Fitting a nanobody to a helical face of a Collinsella nucleotide pyrophosphohydrolase

The site posed a problem of mixed chemistry: its helices displayed oily side chains beside lysines and glutamates, and a binder had to cover the former without stranding the charges of the latter. The target was a nucleotide pyrophosphohydrolase from Collinsella, possibly a single domain of it, and the binder was a 116-residue nanobody. All structures and outcomes here were computed, so every change in binding is predicted rather than measured.

Target sequence: MTRVKLTSVRTFPHVAPNKPQALKVLEEASETVEACKKWLLADGFQKCNAEQVPADWADAEFNDLMDEIADTIQASCNLAAALGVEDLTPYLARCEERNRHRGRYDE

Starting nanobody: QVQLQESGGGLVQAGGSLRLSCVASGRIDDDYLMVWFRQAPGKERKFVAAIRDDITRYAESVKGRFTISRDNAKNTVHLQMNSLKPEDTAVYYCHSYHTLTGEKYWGKGTQVTVSS

Predicted starting complex, target first:
Amino acid sequence: MTRVKLTSVRTFPHVAPNKPQALKVLEEASETVEACKKWLLADGFQKCNAEQVPADWADAEFNDLMDEIADTIQASCNLAAALGVEDLTPYLARCEERNRHRGRYDE
Amino acid sequence: QVQLQESGGGLVQAGGSLRLSCVASGRIDDDYLMVWFRQAPGKERKFVAAIRDDITRYAESVKGRFTISRDNAKNTVHLQMNSLKPEDTAVYYCHSYHTLTGEKYWGKGTQVTVSS
Repeated sequence: MTRVKLTSVRTFPHVAPNKPQALKVLEEASETVEACKKWLLADGFQKCNAEQVPADWADAEFNDLMDEIADTIQASCNLAAALGVEDLTPYLARCEERNRHRGRYDE
Repeated sequence: QVQLQESGGGLVQAGGSLRLSCVASGRIDDDYLMVWFRQAPGKERKFVAAIRDDITRYAESVKGRFTISRDNAKNTVHLQMNSLKPEDTAVYYCHSYHTLTGEKYWGKGTQVTVSS
């Protein structure tokens, strides 16, 4: 079983429960997709042509992708905070149970 | 199986332009990394430009002067080379790599000669 460790996320002081706040989630997710495409090119090139490039060839793209993932999490937490939610634990637990029921964990 | 054929090489004066083409015999989808390499006489083959999906990357020596692009309808990748310098003289090779299967293919190359 693989888990990604998360800690609490500090939210922005000026959030609002409105469409622009929700649109930030879409914006960051779109940037995550673009960063992933850039990493895929860099990683693929390095795997194919390792002697042509340094060992850290794809490191900048990997770090940018991790940064965009973090920004997407931040935006989602800001929206939750705007709606008055400070603890996503019960919602994450329900999400995991739905995915277990759907067979996503090969159990 | 993919076969690659380059074209568009030739002799050009410094400051001029050329457009290279690489036609693939099989479908090249977004999982193919397409790369231009070049090799000057007596030197190692060097990376020039790469494209996967709509993302491009360039060697520093050609950035701002060369543009890689793809035409999926024609299974073709292009290298637009502007502001050519004598240092750009080389055989230019088209290379494809399927990122999921690891399959690799090379073209036979096209000569580019830039006179001063």

Residues are numbered sequentially along each chain, without an antibody numbering scheme. Every swap was made in the nanobody, and each round was compared with the best design so far, called the reference.

Round 1. The swaps were I55D and R57Y, both in CDR2. I55 had rested against target K37, K38 and L41, while R57 lay on target L41 and W57 and formed a salt bridge with target E61. The pair was strongly disfavored by the calculation and was dropped. No reliable bound structure emerged. A carboxylate beside leucine and the loss of a salt bridge were both plausible costs.

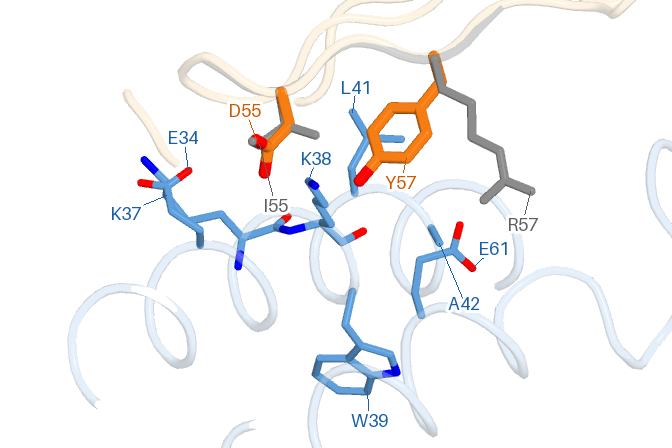
I55D and R57Y laid onto the earlier design's pose near target K37, K38, L41 and E61, with old side chains gray, new ones orange and target residues blue. Here and below, any dashes link polar atoms that lie close in one sampled model; the text goes by what most predictions agree on, which may be fewer bonds.

Round 2. D54S changed a CDR2 aspartate that paired with target K37 but also sat near the like charge of target E34. It ranked far lower, and D54 stayed. The variant could not be placed with confidence, suggesting that the bond to the lysine was worth more than relief from the glutamate.

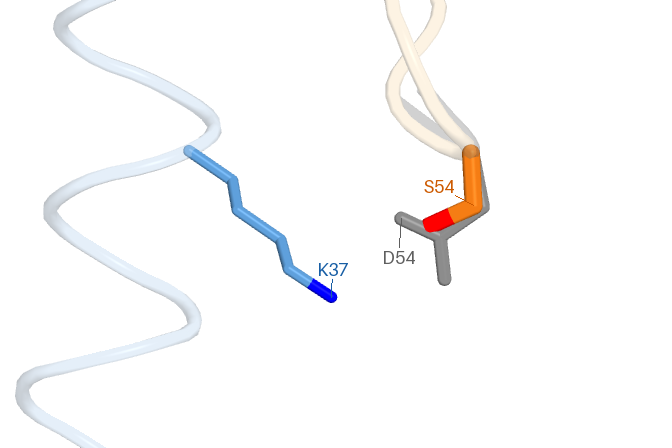
D54S beside target K37.

Round 3. R52M was combined with I55D. In CDR2, R52 had leaned on target L40 and L41, and I55 on target K37, K38 and L41. The design came out far behind in the prediction and was set aside. Its position on the target was uncertain, and either swap could have been responsible.

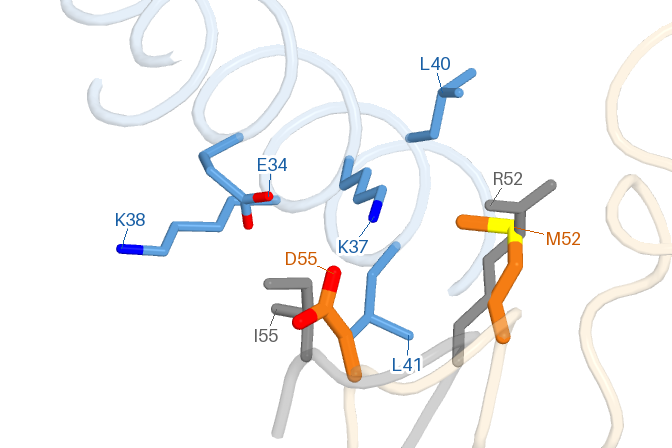
R52M and I55D near target K37, K38, L40 and L41.

Round 4. D53Y in CDR2 was paired with H98N in CDR3. D53 had only grazed target K37, and H98 had no lasting contact. The pair was predicted to be beneficial and became the reference. Y53 lay against target K37 and L40, while N98 made no steady contact; R52 lost touch with target L40, and Y97 with target G44. An aromatic ring suits both a leucine and the hydrocarbon stem of a lysine, making Y53 the likelier contributor, although neither swap was tested alone.

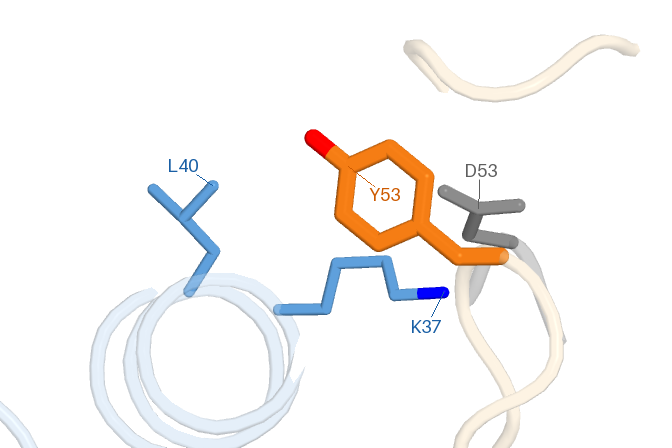
D53Y beside target K37 and L40.

Round 5. I55D and R57Y were applied to the new reference. I55 still met target K37, K38 and L41, and R57 now had a hydrogen bond to the backbone of target W57 alongside its packing and its salt bridge to target E61. The variant was far inferior by the score and was discarded. As in round 1, it had no dependable binding mode, so the changed background had not rescued the pair.

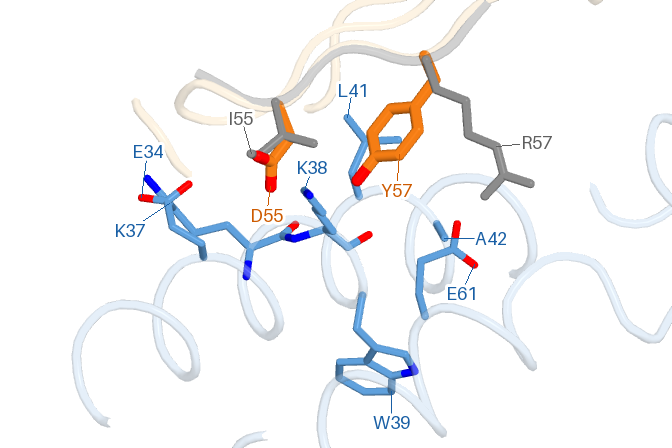
I55D and R57Y laid onto the earlier design's pose near target K37, K38, L41 and E61.

Round 6. R52S shortened an arginine that now rested only on target L41. The swap was predicted to be strongly deleterious, so R52 was kept. No trustworthy complex was obtained. This lone swap showed that R52 mattered to the prediction, perhaps through its shape and charge together or by supporting the loop; its modest contact did not explain so large an effect.

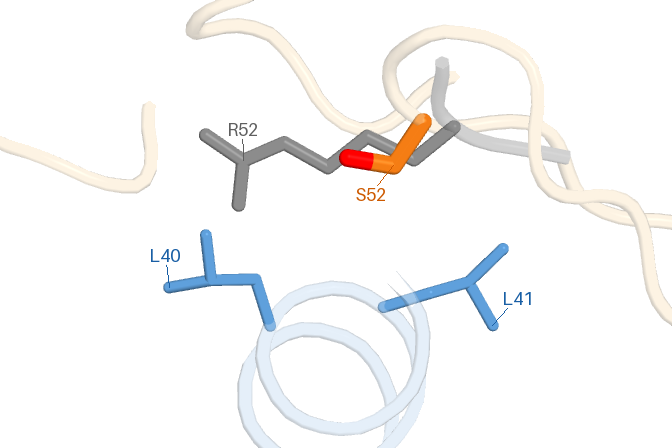
R52S near target L40 and L41.

Round 7. R52A and Y53W altered neighbors in CDR2, the first touching target L41 and the second target K37 and L40. The calculation heavily disfavored the pair, and the reference stood. The binding mode was unresolved. Given round 6, losing the arginine may have been enough, so little could be learned about tryptophan at 53.

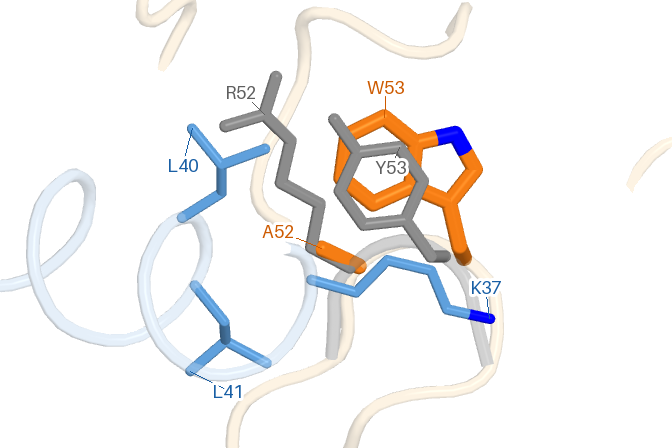
R52A and Y53W laid onto the earlier design's pose near target K37, L40 and L41.

Round 8. The swaps were T56N and R57F in CDR2. T56 had just brushed target L41, whereas R57 engaged target L41, W57 and E61. This design ranked far lower and was not kept. It had no convincing placement. Phenylalanine can offer neither arginine's salt bridge nor its side-chain hydrogen bonds, a likely cost, though T56N may have contributed.

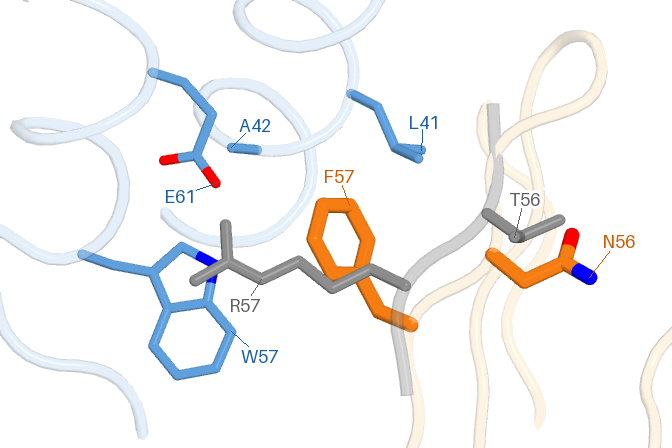
T56N and R57F near target L41, A42, W57 and E61.

Round 9. I55V removed one carbon from the side chain lying on target K37, K38 and L41. It was predicted to be neutral, and the reference retained I55. Valine reached the same residues, and L33 in CDR1 picked up contact with target L41. A branched, nonpolar side chain of either size apparently served here.

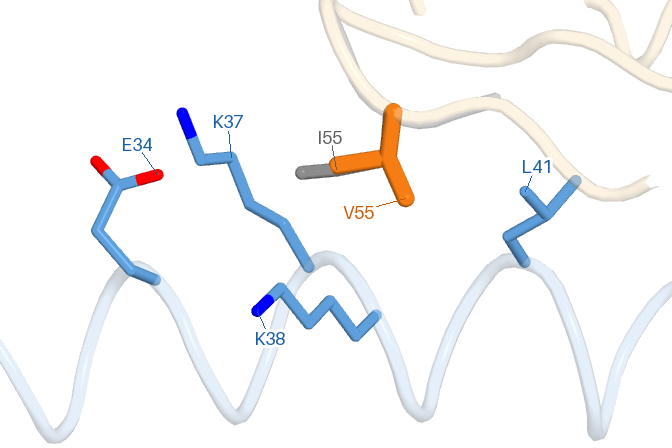
I55V among target E34, K37, K38 and L41.

Round 10. A50W and D54Y placed two aromatic residues in CDR2. A50 had scarcely reached target L41 and F45, and D54 held the salt bridge to target K37. The variant came out behind in the prediction and was left aside. W50 contacted target L41, A42, F45 and W57, while Y54 hydrogen-bonded to target E34 and K37. L33 and Y97 gained contacts, but F47 lost target F45, and Y53 lost target K37 and L40. Crowding by the rings, or the missing salt bridge, may have outweighed the added surface.

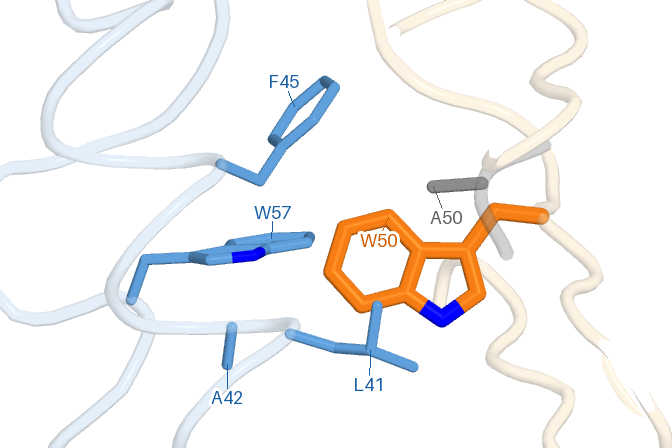
A50W among target L41, A42, F45 and W57.

Round 11. R52W and R57I replaced two arginines, one resting on target L41 and the other engaging target L41, W57 and E61. By the score the result was far inferior, and both arginines remained. The calculation settled on no clear complex. Hydrophobic bulk seemed unable to stand in for them, though the separate costs were unknown.

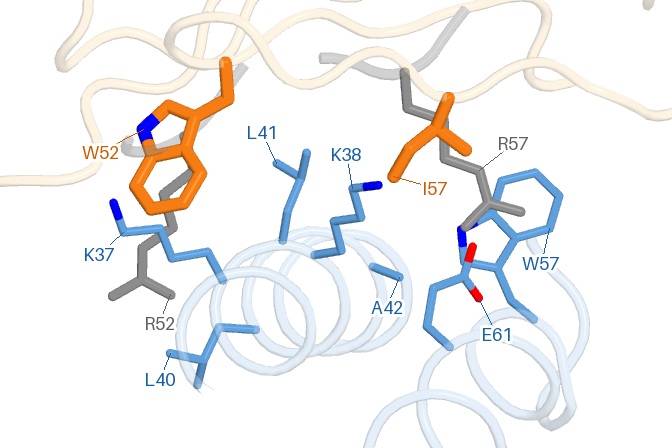
R52W and R57I near target L40, L41, W57 and E61.

Round 12. A50L enlarged the alanine that lay at the edge of contact with target L41 and F45. The swap was favored by the calculation and entered the reference. L50 nestled against both residues, and L33 gained target L41. Framework F47 added a backbone hydrogen bond to target Q52 and contact with target V53, while H95 lost its contact with target C48 and K104 lost a hydrogen bond to that residue's backbone. Leucine probably filled a nonpolar gap without the crowding suspected for tryptophan.

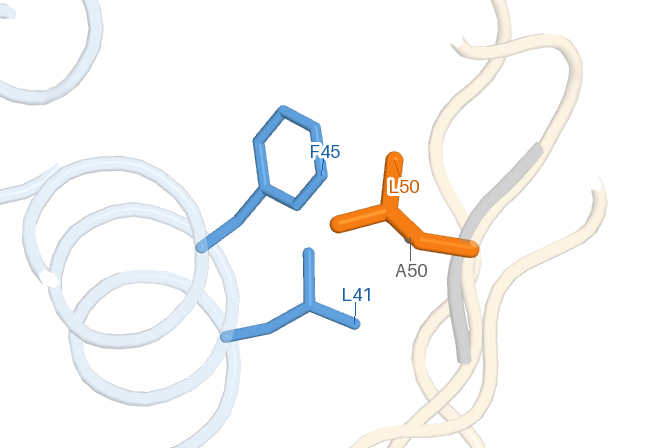
A50L beside target L41 and F45.

Round 13. V35T in CDR1 came with K104I in CDR3. V35 had touched target F45, and K104 had lain along target C48. The pair ranked higher, and both swaps were carried forward. T35, similar in shape to valine, stayed on target F45, I104 made only glancing contact with target C48, and L33 gained target G44. These small shifts did not clearly explain the gain or assign it to either swap.

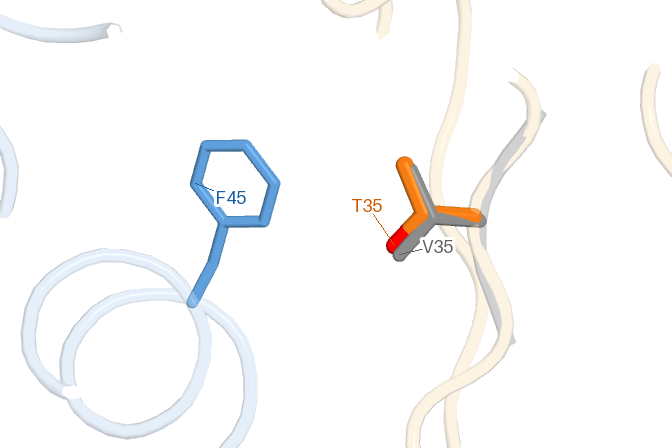
V35T beside target F45.

Round 14. Y97I replaced the CDR3 tyrosine covering target G44 and C48. The prediction put it far behind, so Y97 stayed. No credible bound arrangement was found. Glycine leaves a flat spot on a helix, which a broad ring plausibly covers better than a shorter, branched side chain.

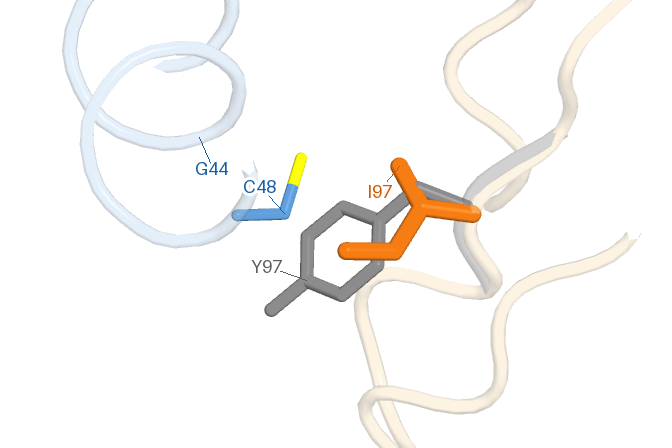
Y97I laid onto the earlier design's pose near target G44 and C48.

Round 15. L33I was joined with Y97N. L33 had spanned target L41, G44 and F45, and Y97 had covered target G44 and C48. The combination was predicted to be severely deleterious and was rejected. Its docking was uncertain. Removing the ring could have sufficed, as in round 14, leaving the effect of isoleucine at 33 open.

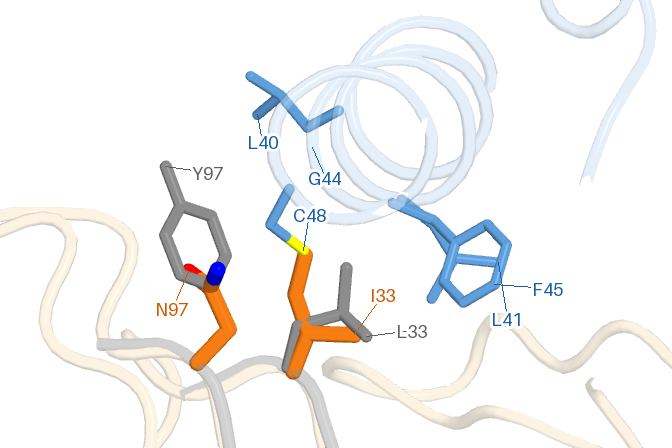
L33I and Y97N laid onto the earlier design's pose near target L41, G44, F45 and C48.

Round 16. The swaps were L33G and R57E. L33 had contacted target L41, G44 and F45, while R57 met target L41 and W57 and paired with target E61. The design ranked far below the reference and was dropped. No reliable complex was modelled. Glycine would remove a nonpolar contact and glutamate would face a like charge, so both were suspect.

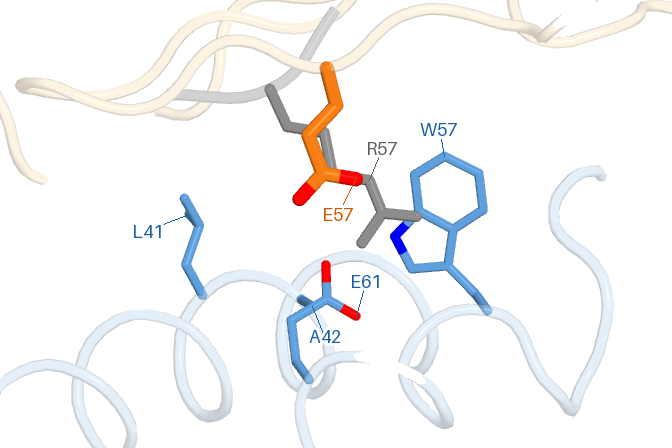
R57E near target L41, A42, W57 and E61.

Round 17. L33K was paired with T56F. L33 sat on target L41, G44 and F45, and T56 by now had no persistent contact. The calculation strongly disfavored the variant, leaving the reference unchanged. It could not be confidently positioned. A charge on that oily patch was a likely penalty, but T56F could not be excluded.

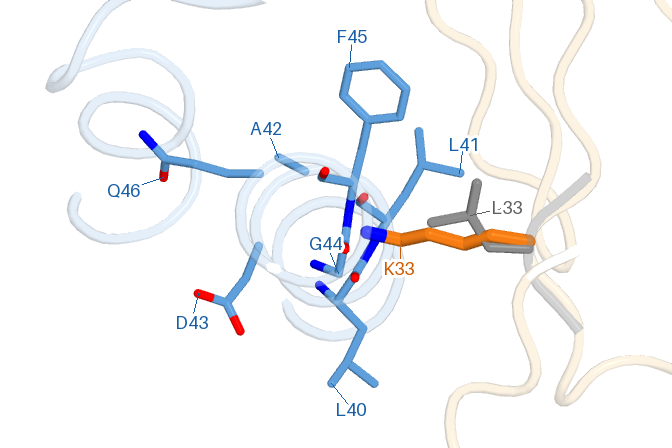
L33K laid onto the earlier design's pose near target L41, G44 and F45.

The best design overall came from round 13 and carried V35T, A50L, D53Y, H98N and K104I. It ranked far higher than the start in the prediction, with a confidently modelled interface.

Final nanobody: QVQLQESGGGLVQAGGSLRLSCVASGRIDDDYLMTWFRQAPGKERKFVALIRYDITRYAESVKGRFTISRDNAKNTVHLQMNSLKPEDTAVYYCHSYNTLTGEIYWGKGTQVTVSS

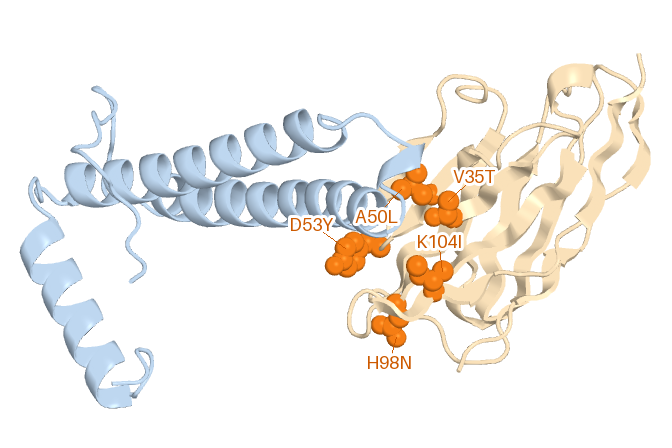
The whole final complex, with the target pale blue, the nanobody pale orange and side chains that differ from the start as orange spheres.

The predictions favored close nonpolar cover over target L41 and F45. The nanobody supplied it through L33, T35, L50, framework F37 and F47, and either isoleucine or valine at 55; leucine at 50 was the only gain traced to a single swap. Tyrosine suited position 53, against target K37 and L40, and position 97, over target G44 and C48. Framework R45 and F47 added backbone hydrogen bonds to target Q52.

Around that core, the predictions favored keeping aspartate at 54 opposite target K37, arginine at 52 on target L41, and arginine at 57 reaching target W57 and E61. Single swaps argued against serine at 52 or 54 and isoleucine at 97. Evidence from paired swaps, which was less decisive, argued against replacing R57 or L33, putting aspartate at 55, or combining large rings at 50 and 54.